The starting design is a 92-residue minibinder built from helices. Its target is the CHY-type domain-containing protein from Leuconostoc, shown as a sequence that may be only one domain of the whole. Every structure and every effect described here is computed: likely, but not verified by experiment.

Target: MTKILGIAVDASGRCQHWHQDFDIIANQCELCQEYFACYLCHDSLRRHAFQPATLTAKSVRCGNCGFEMTGTIYLKSTNCPQCQHAFNPKCHLHQA

Starting binder: QSYEERRKAINEFFKEFDKKYGIEDKYALTALQFLKNEILNYFKSGGSKKAARELKEFMREFISKNIRRKFLKMLKENEDDPVFKEVYEILN

Co-folded model of the target and the binder:
């Protein structure tokens, strides 16, 4: 499993910008194909702007267990479908 | 205006939006990056009706009403650029 890249990032993808217990997802940049803790981390470490993948591509990784999911699945989830680790608790409120 | 020029403007708009409104959670930040992709897909398609509908549906389904209101306001404030005027007309 390739590392999650970022600024002051831990093994689960908590970074300088987002480091609460539930801040464990990483996003794949469509241009460089690497996983970053957030787009701010990506843009600090690369010369190009973060490019999200299409919603149907597996481009979101749970940093707790390594499960990869589509953007659509992530945006509809409150917890990792594989390991059940919580994602940011506000995601349920944004789905409406 | 070339697709590359539009892409650069859109990337900068999203960075300034996050900064201006202090996006407070990783879910919202991530959803806004996927919203950016839907806008880029619209322009990459040459403004297709299918891509416009998909962009509209994404905004409705995954972006909170509060964020949508702020986003539309900032698009309107930047309507001198036809890119943002066009996106506003789709999403409003």
């Amino acid at each position: 499993m390739t590392k999650i890249l970022g600024i002051a990032v831990d093994a689960s993808g908590r970074c300088q910008h987002w480091h609460q217990d539930f801040d464990i997802i990483a996003n794949q940049c469509e241009l460089c194909q690497e996983y970053f803790a957030c787009y701010l981390c990506h843009d600090s470490l690369r010369r190009h702007a973060f490019q999200p993948a299409t919603l149907t591509a597996k481009s979101v990784r749970c940093g707790n267990c390594g499960f990869e999911m589509t953007g659509t699945i992530y945006l509809k989830s409150t917890n990792c479908p594989q390991c059940q680790h919580a994602f940011n608790p506000k995601c349920h409120l944004h789905q409406a | 205006q070339s697709y590359e020029e539009r892409r650069k403007a859109i990337n900068e708009f999203f960075k300034e939006f996050d900064k201006k409104y202090g996006i407070e959670d990783k879910y919202a930040l991530t959803a806004l990056q996927f919203l950016k992709n839907e806008i880029l897909n619209y322009f990459k398609s040459g403004g297709s009706k299918k891509a416009a509908r998909e962009l509209k549906e994404f905004m409705r389904e995954f972006i909170s009403k509060n964020i949508r209101r702020k986003f539309l306001k900032m698009l309107k404030e930047n309507e001198d650029d036809p890119v943002f005027k066009e996106v506003y007309e789709i999403l409003n």

Helix 2 of the binder lies at the center of the modelled interface. Its F34 packs against the target's P52, L55, V60 and G71, while Y27 and T30 meet Y74, and Y27 also reaches L75. At one end, K26 packs near W18 and D23 and hydrogen-bonds to the target's backbone; at the other, K36 and N37 sit by P52. Helix 1 adds N11 against A49 and D18 on Y39. Helix 3 adds F58 and F62 around L75, and E61 in a salt bridge with K76. This design is the first incumbent, the one each mutant must beat.

## K15R/D18L/F58V

Problem: Two substitutions fall in helix 1 (K15R, D18L) and one in helix 3 (F58V). Does the K15R/D18L/F58V mutant outperform the incumbent at binding?

Solution: No, it is predicted to underperform, so the incumbent stays. D18 hydrogen-bonds to the target's Y39 and packs on it; L18 keeps only the packing, probably because leucine has no polar group to offer. V58 merely grazes L55, where F58 packs on both L55 and L75. R15 finds no lasting partner. The mutant does not show which change costs most.

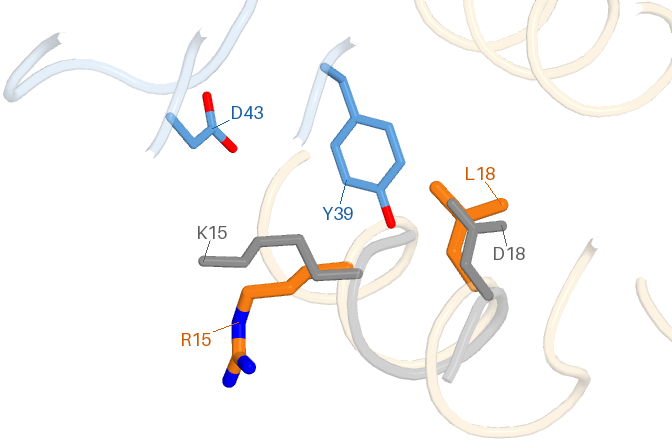
Close-up of D18L and K15R with target residues Y39 and D43; the old side chains are gray, the new ones orange and the target's residues blue. Each close-up shows one of several predicted models, with close polar atoms joined by dashes; the description keeps to bonds found in a majority of the models.

## A28Y/Q33V/F62S

Problem: A28Y and Q33V sit in helix 2, F62S in helix 3. Claim: this mutant and the incumbent bind the target about equally. True or false?

Solution: False; the mutant is predicted to bind far worse, and the incumbent stays. Y28 gains packing on the target's K90, and V33 trades Y39 for P52 while keeping F50. F62, however, packs on L75 and K76, and S62 only brushes L75. A small polar side chain probably cannot replace that aromatic surface, though the three changes are not separated. The neighboring E61 also loses its salt bridge with K76.

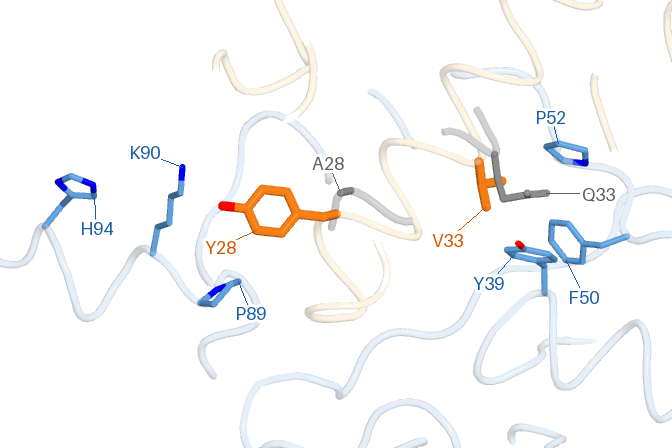
Close-up of Q33V and A28Y with target residues Y39, F50, P52, P89, K90 and H94.

## R7H/T30M/F62M

Problem: R7H is in helix 1, T30M in helix 2 and F62M in helix 3. Should R7H/T30M/F62M be considered a gain-of-binding mutant?

Solution: No, it is predicted to lose binding by a large margin, and the incumbent stays. The direct contacts do not explain this. M30 packs on the target's I25, N27 and V60 as well as on Y74, the only one T30 reaches. M62 keeps F62's packing on L75 and K76, and H7 grazes Q51 just as R7 does. Elsewhere, E61 loses its salt bridge with K76 and Q33 loses F50, but whether those losses account for so large a drop is unclear.

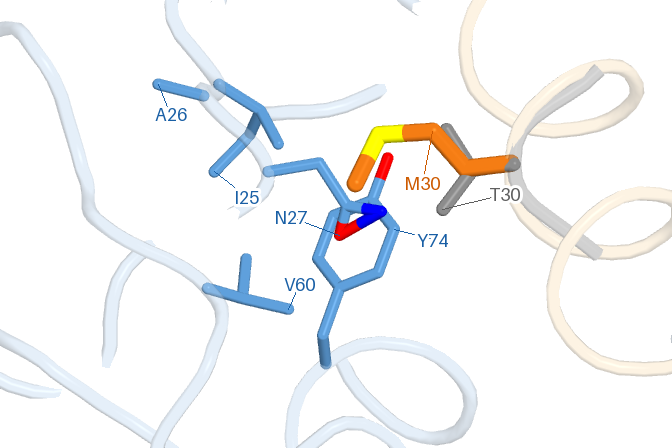
Close-up of T30M with target residues I25, A26, N27, V60 and Y74.

## D18F/E61Q

Problem: D18F is in helix 1 and E61Q in helix 3. Does this pair of substitutions make the binder a weaker binder of the target?

Solution: Yes, weaker, by prediction; the incumbent stays. F18 still packs on the target's Y39 but loses D18's hydrogen bond to it. Q61 barely meets K76, where E61 forms a salt bridge. Both substitutions remove a negative charge, and uncharged glutamine cannot form that bridge, which probably contributes. The two effects are not separated.

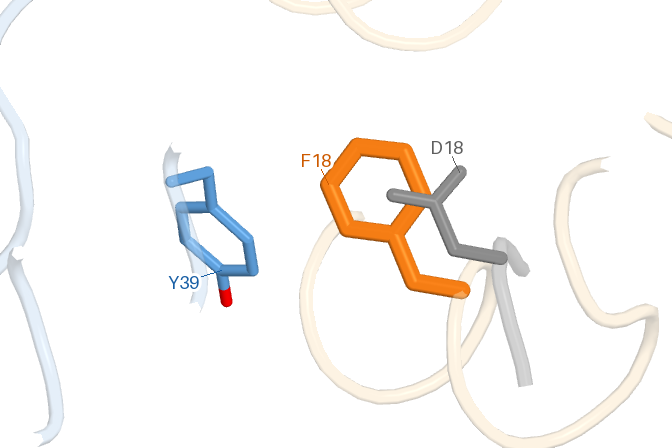
Close-up of D18F with target residue Y39.

## D25Q/N37W/E61H

Problem: D25Q lies in the loop before helix 2, N37W near that helix's far end and E61H in helix 3. Does the D25Q/N37W/E61H mutant outperform the incumbent?

Solution: No, it is predicted to underperform badly, and the incumbent stays. In the incumbent, N37 packs on the target's P52 and hydrogen-bonds to the backbone of A53, E61 bridges to K76, and D25 lightly touches W18 and N88. For the mutant, the model settles on no dependable placement, so its new contacts cannot be read and the drop cannot be traced to any one substitution.

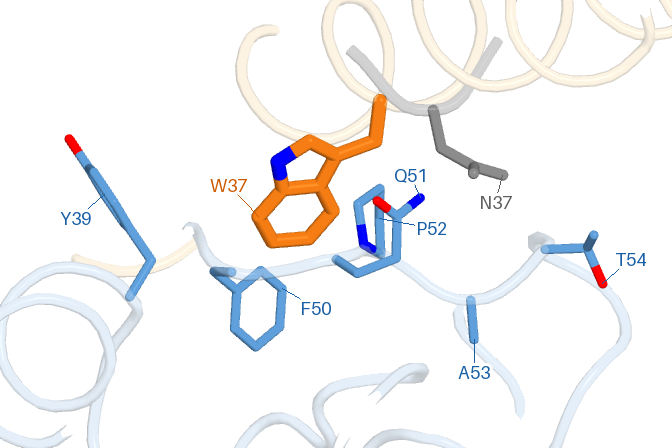
Close-up of N37W with target residues Y39, F50, Q51, P52, A53 and T54.

## K36L/N37W

Problem: Both substitutions are neighbors in helix 2. Claim: the K36L/N37W mutant and the incumbent bind the target about equally. True or false?

Solution: True, about equally, by prediction; the incumbent is kept. L36 still packs on the target's P52 but gives up K36's hydrogen bond to the backbone of F50. W37 loses N37's hydrogen bond to the backbone of A53, yet packs on P52, A53 and T54. Broader nonpolar contact may offset the lost polar ones. Tryptophan at 37 is therefore not ruled out by the previous mutant, where it came with other changes.

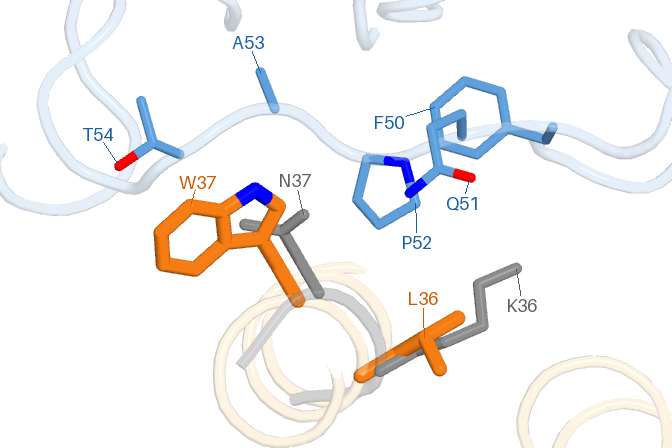
Close-up of N37W and K36L with target residues F50, Q51, P52, A53 and T54.

## A31V/K36Y/I63K

Problem: A31V and K36Y are in helix 2; I63K is in the loop after helix 3. Should this be considered a gain-of-binding mutant?

Solution: No, it is predicted to lose binding heavily, and the incumbent stays. V31 packs on the target's L75, which A31 only grazes. Y36 has no lasting contact, giving up K36's hydrogen bond to the backbone of F50 and its packing on P52. K63 comes lightly against L75 and K76, and a second positive charge beside K76 is probably unwelcome. N11 and D18 also lose their packing on A49 and Y39, so the cause is shared or uncertain.

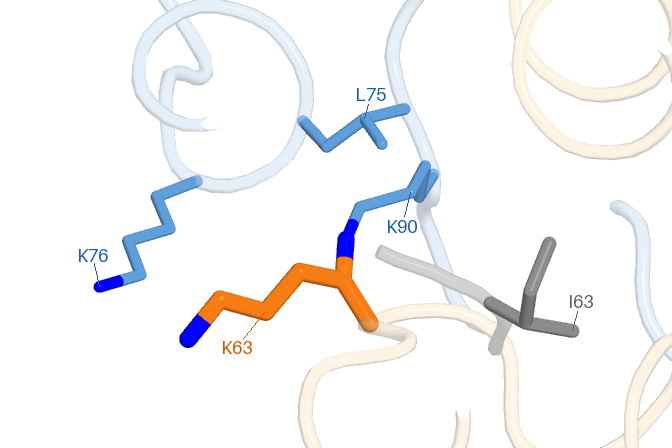
Close-up of I63K, with the old binder laid onto the new pose, and target residues L75, K76 and K90.

## K15E/I23L/F34V

Problem: K15E is in helix 1, I23L in the loop after it and F34V in the middle of helix 2. Does K15E/I23L/F34V make this binder a weaker one?

Solution: Yes, weaker, by prediction; the incumbent stays. F34 packs on the target's P52, L55, V60 and G71, whereas V34 holds only P52. Valine's smaller side chain probably covers less of this nonpolar patch. E15 has no steady contact, and L23 packs on H94 instead of grazing W18. The whole binder also sits differently, so the loss cannot be pinned on F34V alone.

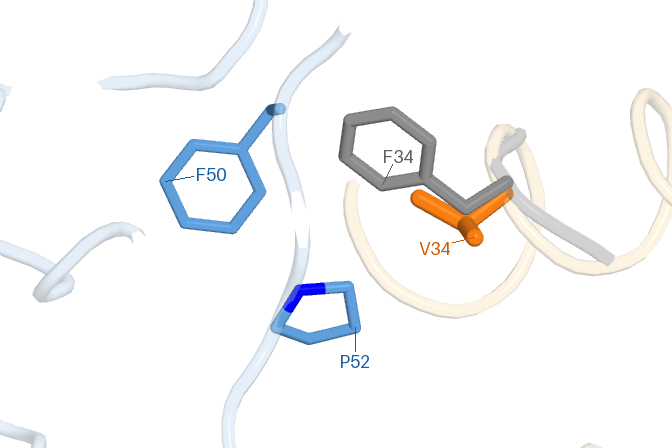
Close-up of F34V, with the old binder laid onto the new pose, and target residues F50 and P52.

## T30S/N37I/E61D

Problem: T30S and N37I are in helix 2, E61D in helix 3. Does this mutant outperform the incumbent at binding?

Solution: No, it is predicted to underperform, and the incumbent stays. S30 keeps packing on the target's Y74 and adds a hydrogen bond to N27. I37 keeps P52 but drops the hydrogen bond to the backbone of A53. D61 has the same charge as E61 yet no steady contact with K76, perhaps because aspartate is shorter. The shares of the three changes remain unknown.

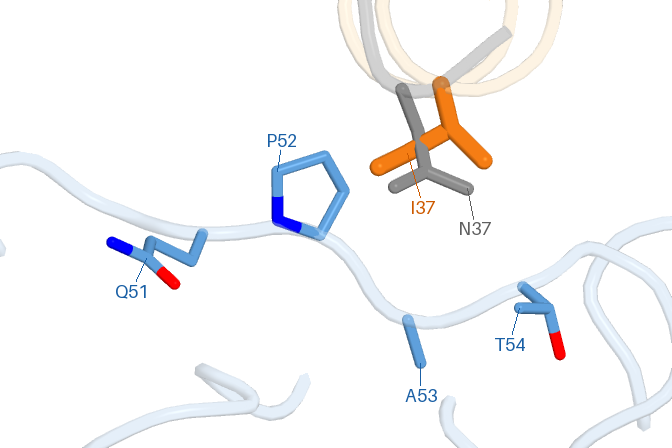
Close-up of N37I with target residues Q51, P52, A53 and T54.

## Y27W/R60K

Problem: Y27W is in the first half of helix 2 and R60K in helix 3. Claim: the mutant and the incumbent bind the target about equally. True or false?

Solution: True, about equally, by prediction; the incumbent is kept. W27 retains Y27's packing on the target's Y74 and L75 and its hydrogen bond to the backbone of L75, and adds N88 and L93. Another large aromatic side chain apparently suits this spot. Meanwhile K26 loses its hydrogen bonds to the backbone of G13 and D23, which may cancel the gain. Position 60 touches nothing steadily either way.

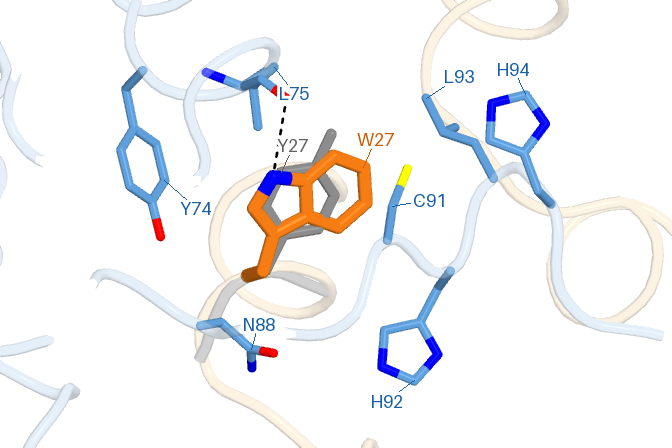
Close-up of Y27W with target residues Y74, L75, N88, C91, H92, L93 and H94.

## Y27K/E61R

Problem: Y27K is in helix 2 and E61R in helix 3. Should Y27K/E61R be considered a gain-of-binding mutant?

Solution: No, it is predicted to lose binding, and the incumbent stays. K27 still packs on the target's Y74 and L75, adds N88 and moves its hydrogen bond from the backbone of L75 to that of S77. R61 replaces a salt bridge with a positive charge close to the target's K76, and like charges repel. That is a likely contributor, but the loss of Y27's aromatic ring is not tested separately.

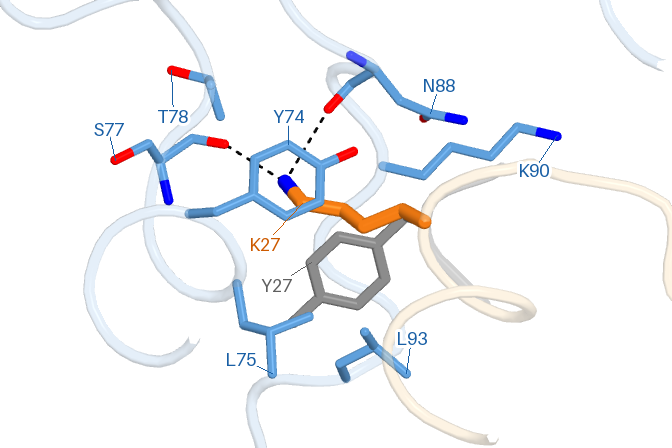
Close-up of Y27K with target residues Y74, L75, S77, T78, N88, K90 and L93.

## N37Q/I63V

Problem: N37Q is in helix 2 and I63V in the loop after helix 3. Does this pair of substitutions make the binder a weaker one?

Solution: No, binding is predicted to be roughly unchanged, and the incumbent is kept. Q37 still packs on the target's P52 but loses N37's hydrogen bond to the backbone of A53, which suggests that bond is dispensable. Position 63 touches nothing steadily before or after. More surprisingly, the salt bridge between E61 and K76 is also absent here, and the contacts do not show what makes up for it.

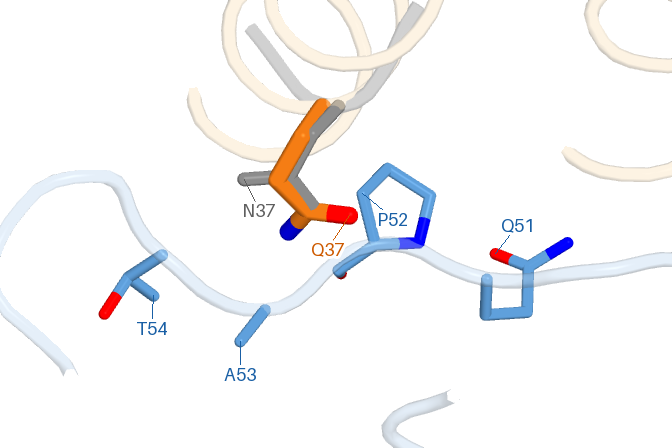
Close-up of N37Q with target residues Q51, P52, A53 and T54.

## K36L/E38D/F58A

Problem: K36L and E38D are at the end of helix 2, F58A in helix 3. Does the K36L/E38D/F58A mutant outperform the incumbent?

Solution: No, they are predicted to perform about alike, and the incumbent is kept. L36 loses K36's contacts with the target's F50 and P52. D38 and A58 only graze L55, on which E38 and F58 both pack, and F58's contact with L75 goes too. In exchange, F14 packs on Y39 and K15 forms a salt bridge with D43. That pairing of opposite charges may help offset the losses.

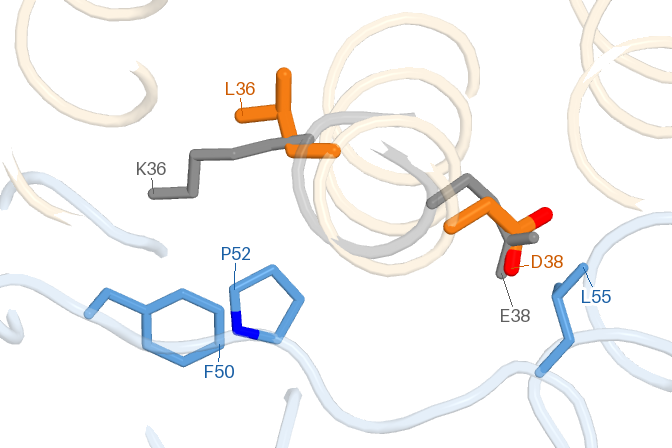
Close-up of K36L and E38D with target residues F50, P52 and L55.

## L29M/T30I/N66K

Problem: L29M and T30I are neighbors in helix 2; N66K is in helix 4. Claim: this mutant and the incumbent bind the target about equally. True or false?

Solution: False; the mutant is predicted to bind better. It becomes the incumbent, and all three substitutions carry forward. M29 keeps L29's packing on the target's W18 and Y39 and adds C38 and L40. I30 keeps Y74 and adds I25 and N27. More nonpolar contact is the likely reason, though the shares of M29 and I30 are not separated. K66, like N66, has no steady contact.

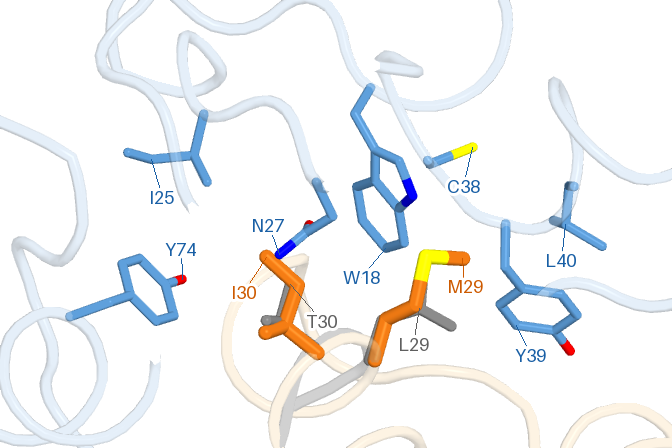
Close-up of L29M and T30I with target residues W18, I25, N27, C38, Y39, L40 and Y74.

## D18R/K26R/K65Q

Problem: Against the new incumbent, D18R is in helix 1, K26R starts helix 2 and K65Q is in helix 4. Should this be considered a gain-of-binding mutant?

Solution: No, it is predicted to lose binding by a wide margin, and the incumbent stays. R18 keeps both the hydrogen bond and the packing on the target's Y39. R26 even hydrogen-bonds to more of the target's backbone than K26 does, at G13, W18, D23 and I25. Against that, Q65 loses K65's packing on A96, M29 loses L40 and F34 loses P52. These losses hardly seem enough, so the size of the drop is unexplained.

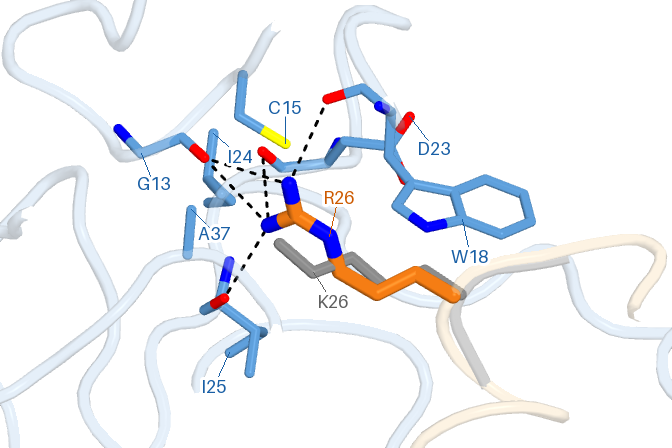
Close-up of K26R with target residues G13, C15, W18, D23, I24, I25 and A37.

## I23L/D25S

Problem: Both substitutions lie in the loop between helices 1 and 2. Does I23L/D25S make this binder a weaker one?

Solution: No, binding is predicted to be much the same, and the incumbent is kept. L23 packs on the target's W18 just as I23 does, a swap between nonpolar side chains of similar size. S25 still packs on H92 but loses D25's hydrogen bond to it. That bond therefore seems to matter little here.

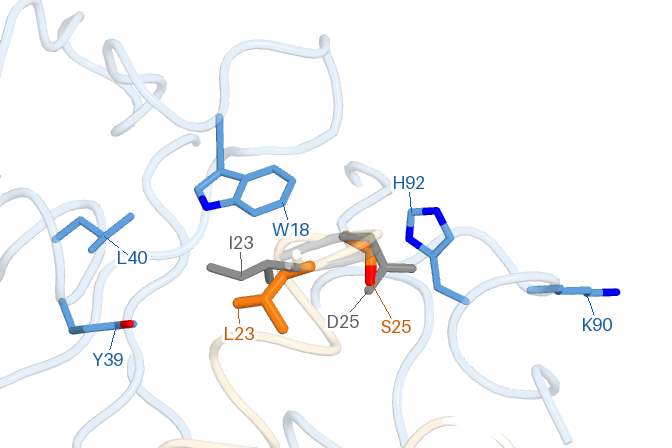
Close-up of D25S and I23L with target residues W18, Y39, L40, K90 and H92.

## E16R/D18Y/I30T

Problem: E16R and D18Y are in helix 1, and I30T returns helix 2 to its starting residue at that position. Does this mutant outperform the incumbent?

Solution: No, it is predicted to underperform, and the incumbent stays. T30 keeps the target's Y74 but loses I25 and N27, probably because threonine is smaller and less nonpolar than isoleucine. Y18 packs on Y39 without D18's hydrogen bond. K26 gains hydrogen bonds to the backbone of G13 and D23, evidently not enough to compensate. Position 16 has no steady contact in either version.

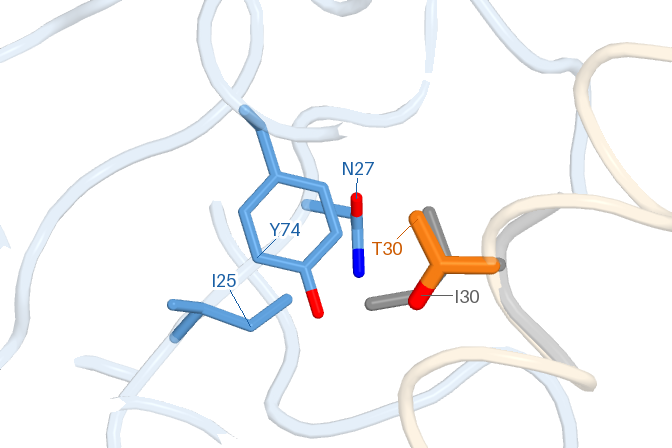
Close-up of I30T with target residues I25, N27 and Y74.

## R7N/L40V

Problem: R7N is in helix 1 and L40V at the end of helix 2. Claim: the R7N/L40V mutant and the incumbent bind the target about equally. True or false?

Solution: True, about equally, by prediction; the incumbent is kept. R7 and L40 only skim the target's Q51, and N7 and V40 lose even that, so little direct contact is at stake. Some packing disappears elsewhere: F34 on V60, E38 on L55 and K65 on A96. The contacts do not show why this costs nothing noticeable.

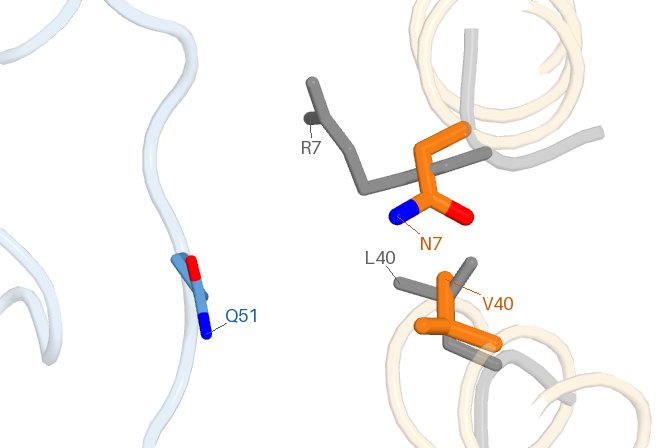
Close-up of R7N and L40V with target residue Q51.

## K15R/N37G

Problem: K15R is in helix 1 and N37G near the end of helix 2. Should K15R/N37G be considered a gain-of-binding mutant?

Solution: Yes, it is predicted to gain binding. It becomes the incumbent, with both substitutions carried forward. R15 forms a salt bridge with the target's D43, where K15 has no steady contact; opposite charges attract, a likely part of the gain. G37 only skims P52, losing N37's packing there and its hydrogen bond to the backbone of A53. Whether glycine itself helps or is merely tolerated remains open.

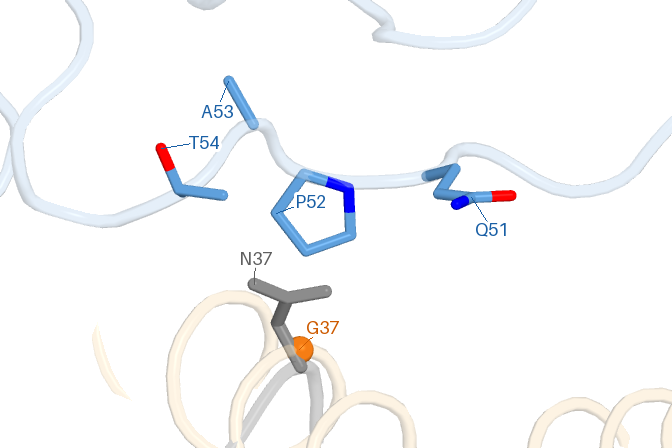
Close-up of N37G with target residues Q51, P52, A53 and T54.

## The resulting binder

The last incumbent is the overall best. It carries K15R, L29M, T30I, N37G and N66K, and is predicted to bind far better than the starting design.

Final binder: QSYEERRKAINEFFREFDKKYGIEDKYAMIALQFLKGEILNYFKSGGSKKAARELKEFMREFISKKIRRKFLKMLKENEDDPVFKEVYEILN

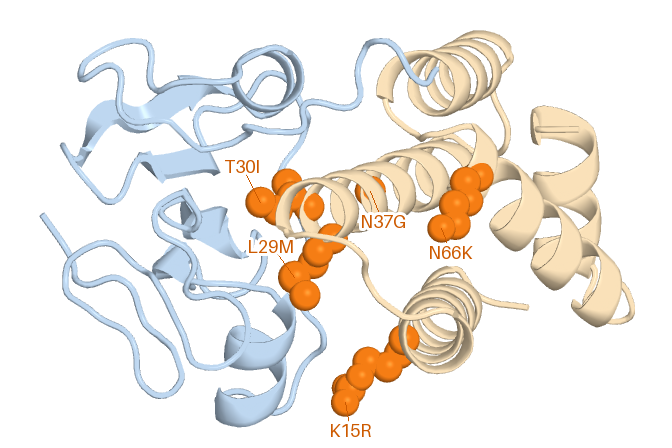
The whole final complex, with the target pale blue, the binder pale orange and the side chains that differ from the start shown as orange spheres.

## What this target wants from a binder

The predictions favor a helix 2 with a broad nonpolar face. Position 34 suits phenylalanine, which covers the target's P52, L55, V60, G71 and L75; the one smaller replacement, valine, came in a weaker mutant. Position 27 suits a large aromatic side chain against Y74 and L75: tryptophan does about as well as tyrosine, while lysine appeared in a weaker mutant. Methionine at 29 and isoleucine at 30 arrived together in a better one. More contact is no guarantee, though, since methionine at 30 appeared in a much weaker mutant.

Around that core, charge matters. Arginine at 15 can pair with the target's D43, although it did not do so in its first appearance. Aspartate at 18 is worth keeping: leucine, phenylalanine, arginine and tyrosine all came in weaker mutants, always with other changes. Glutamate at 61 suits K76, and no replacement tried there did well, but one mutant held its level without that salt bridge. Avoid adding positive charge beside K76.

In helix 3, phenylalanine at 62 looks worth keeping, as both replacements came in much weaker mutants. Position 58 is less strict, since alanine appeared without a net loss. Lysine at 26 is the safer choice, its only replacement having come in a much weaker mutant.

Position 37 tolerates variety, and its hydrogen bond to the target's backbone seems dispensable. Leucine is tolerated at 36, while tyrosine there came in a much weaker mutant. Most substitutions were tried in company, so these are leanings to test, not settled rules.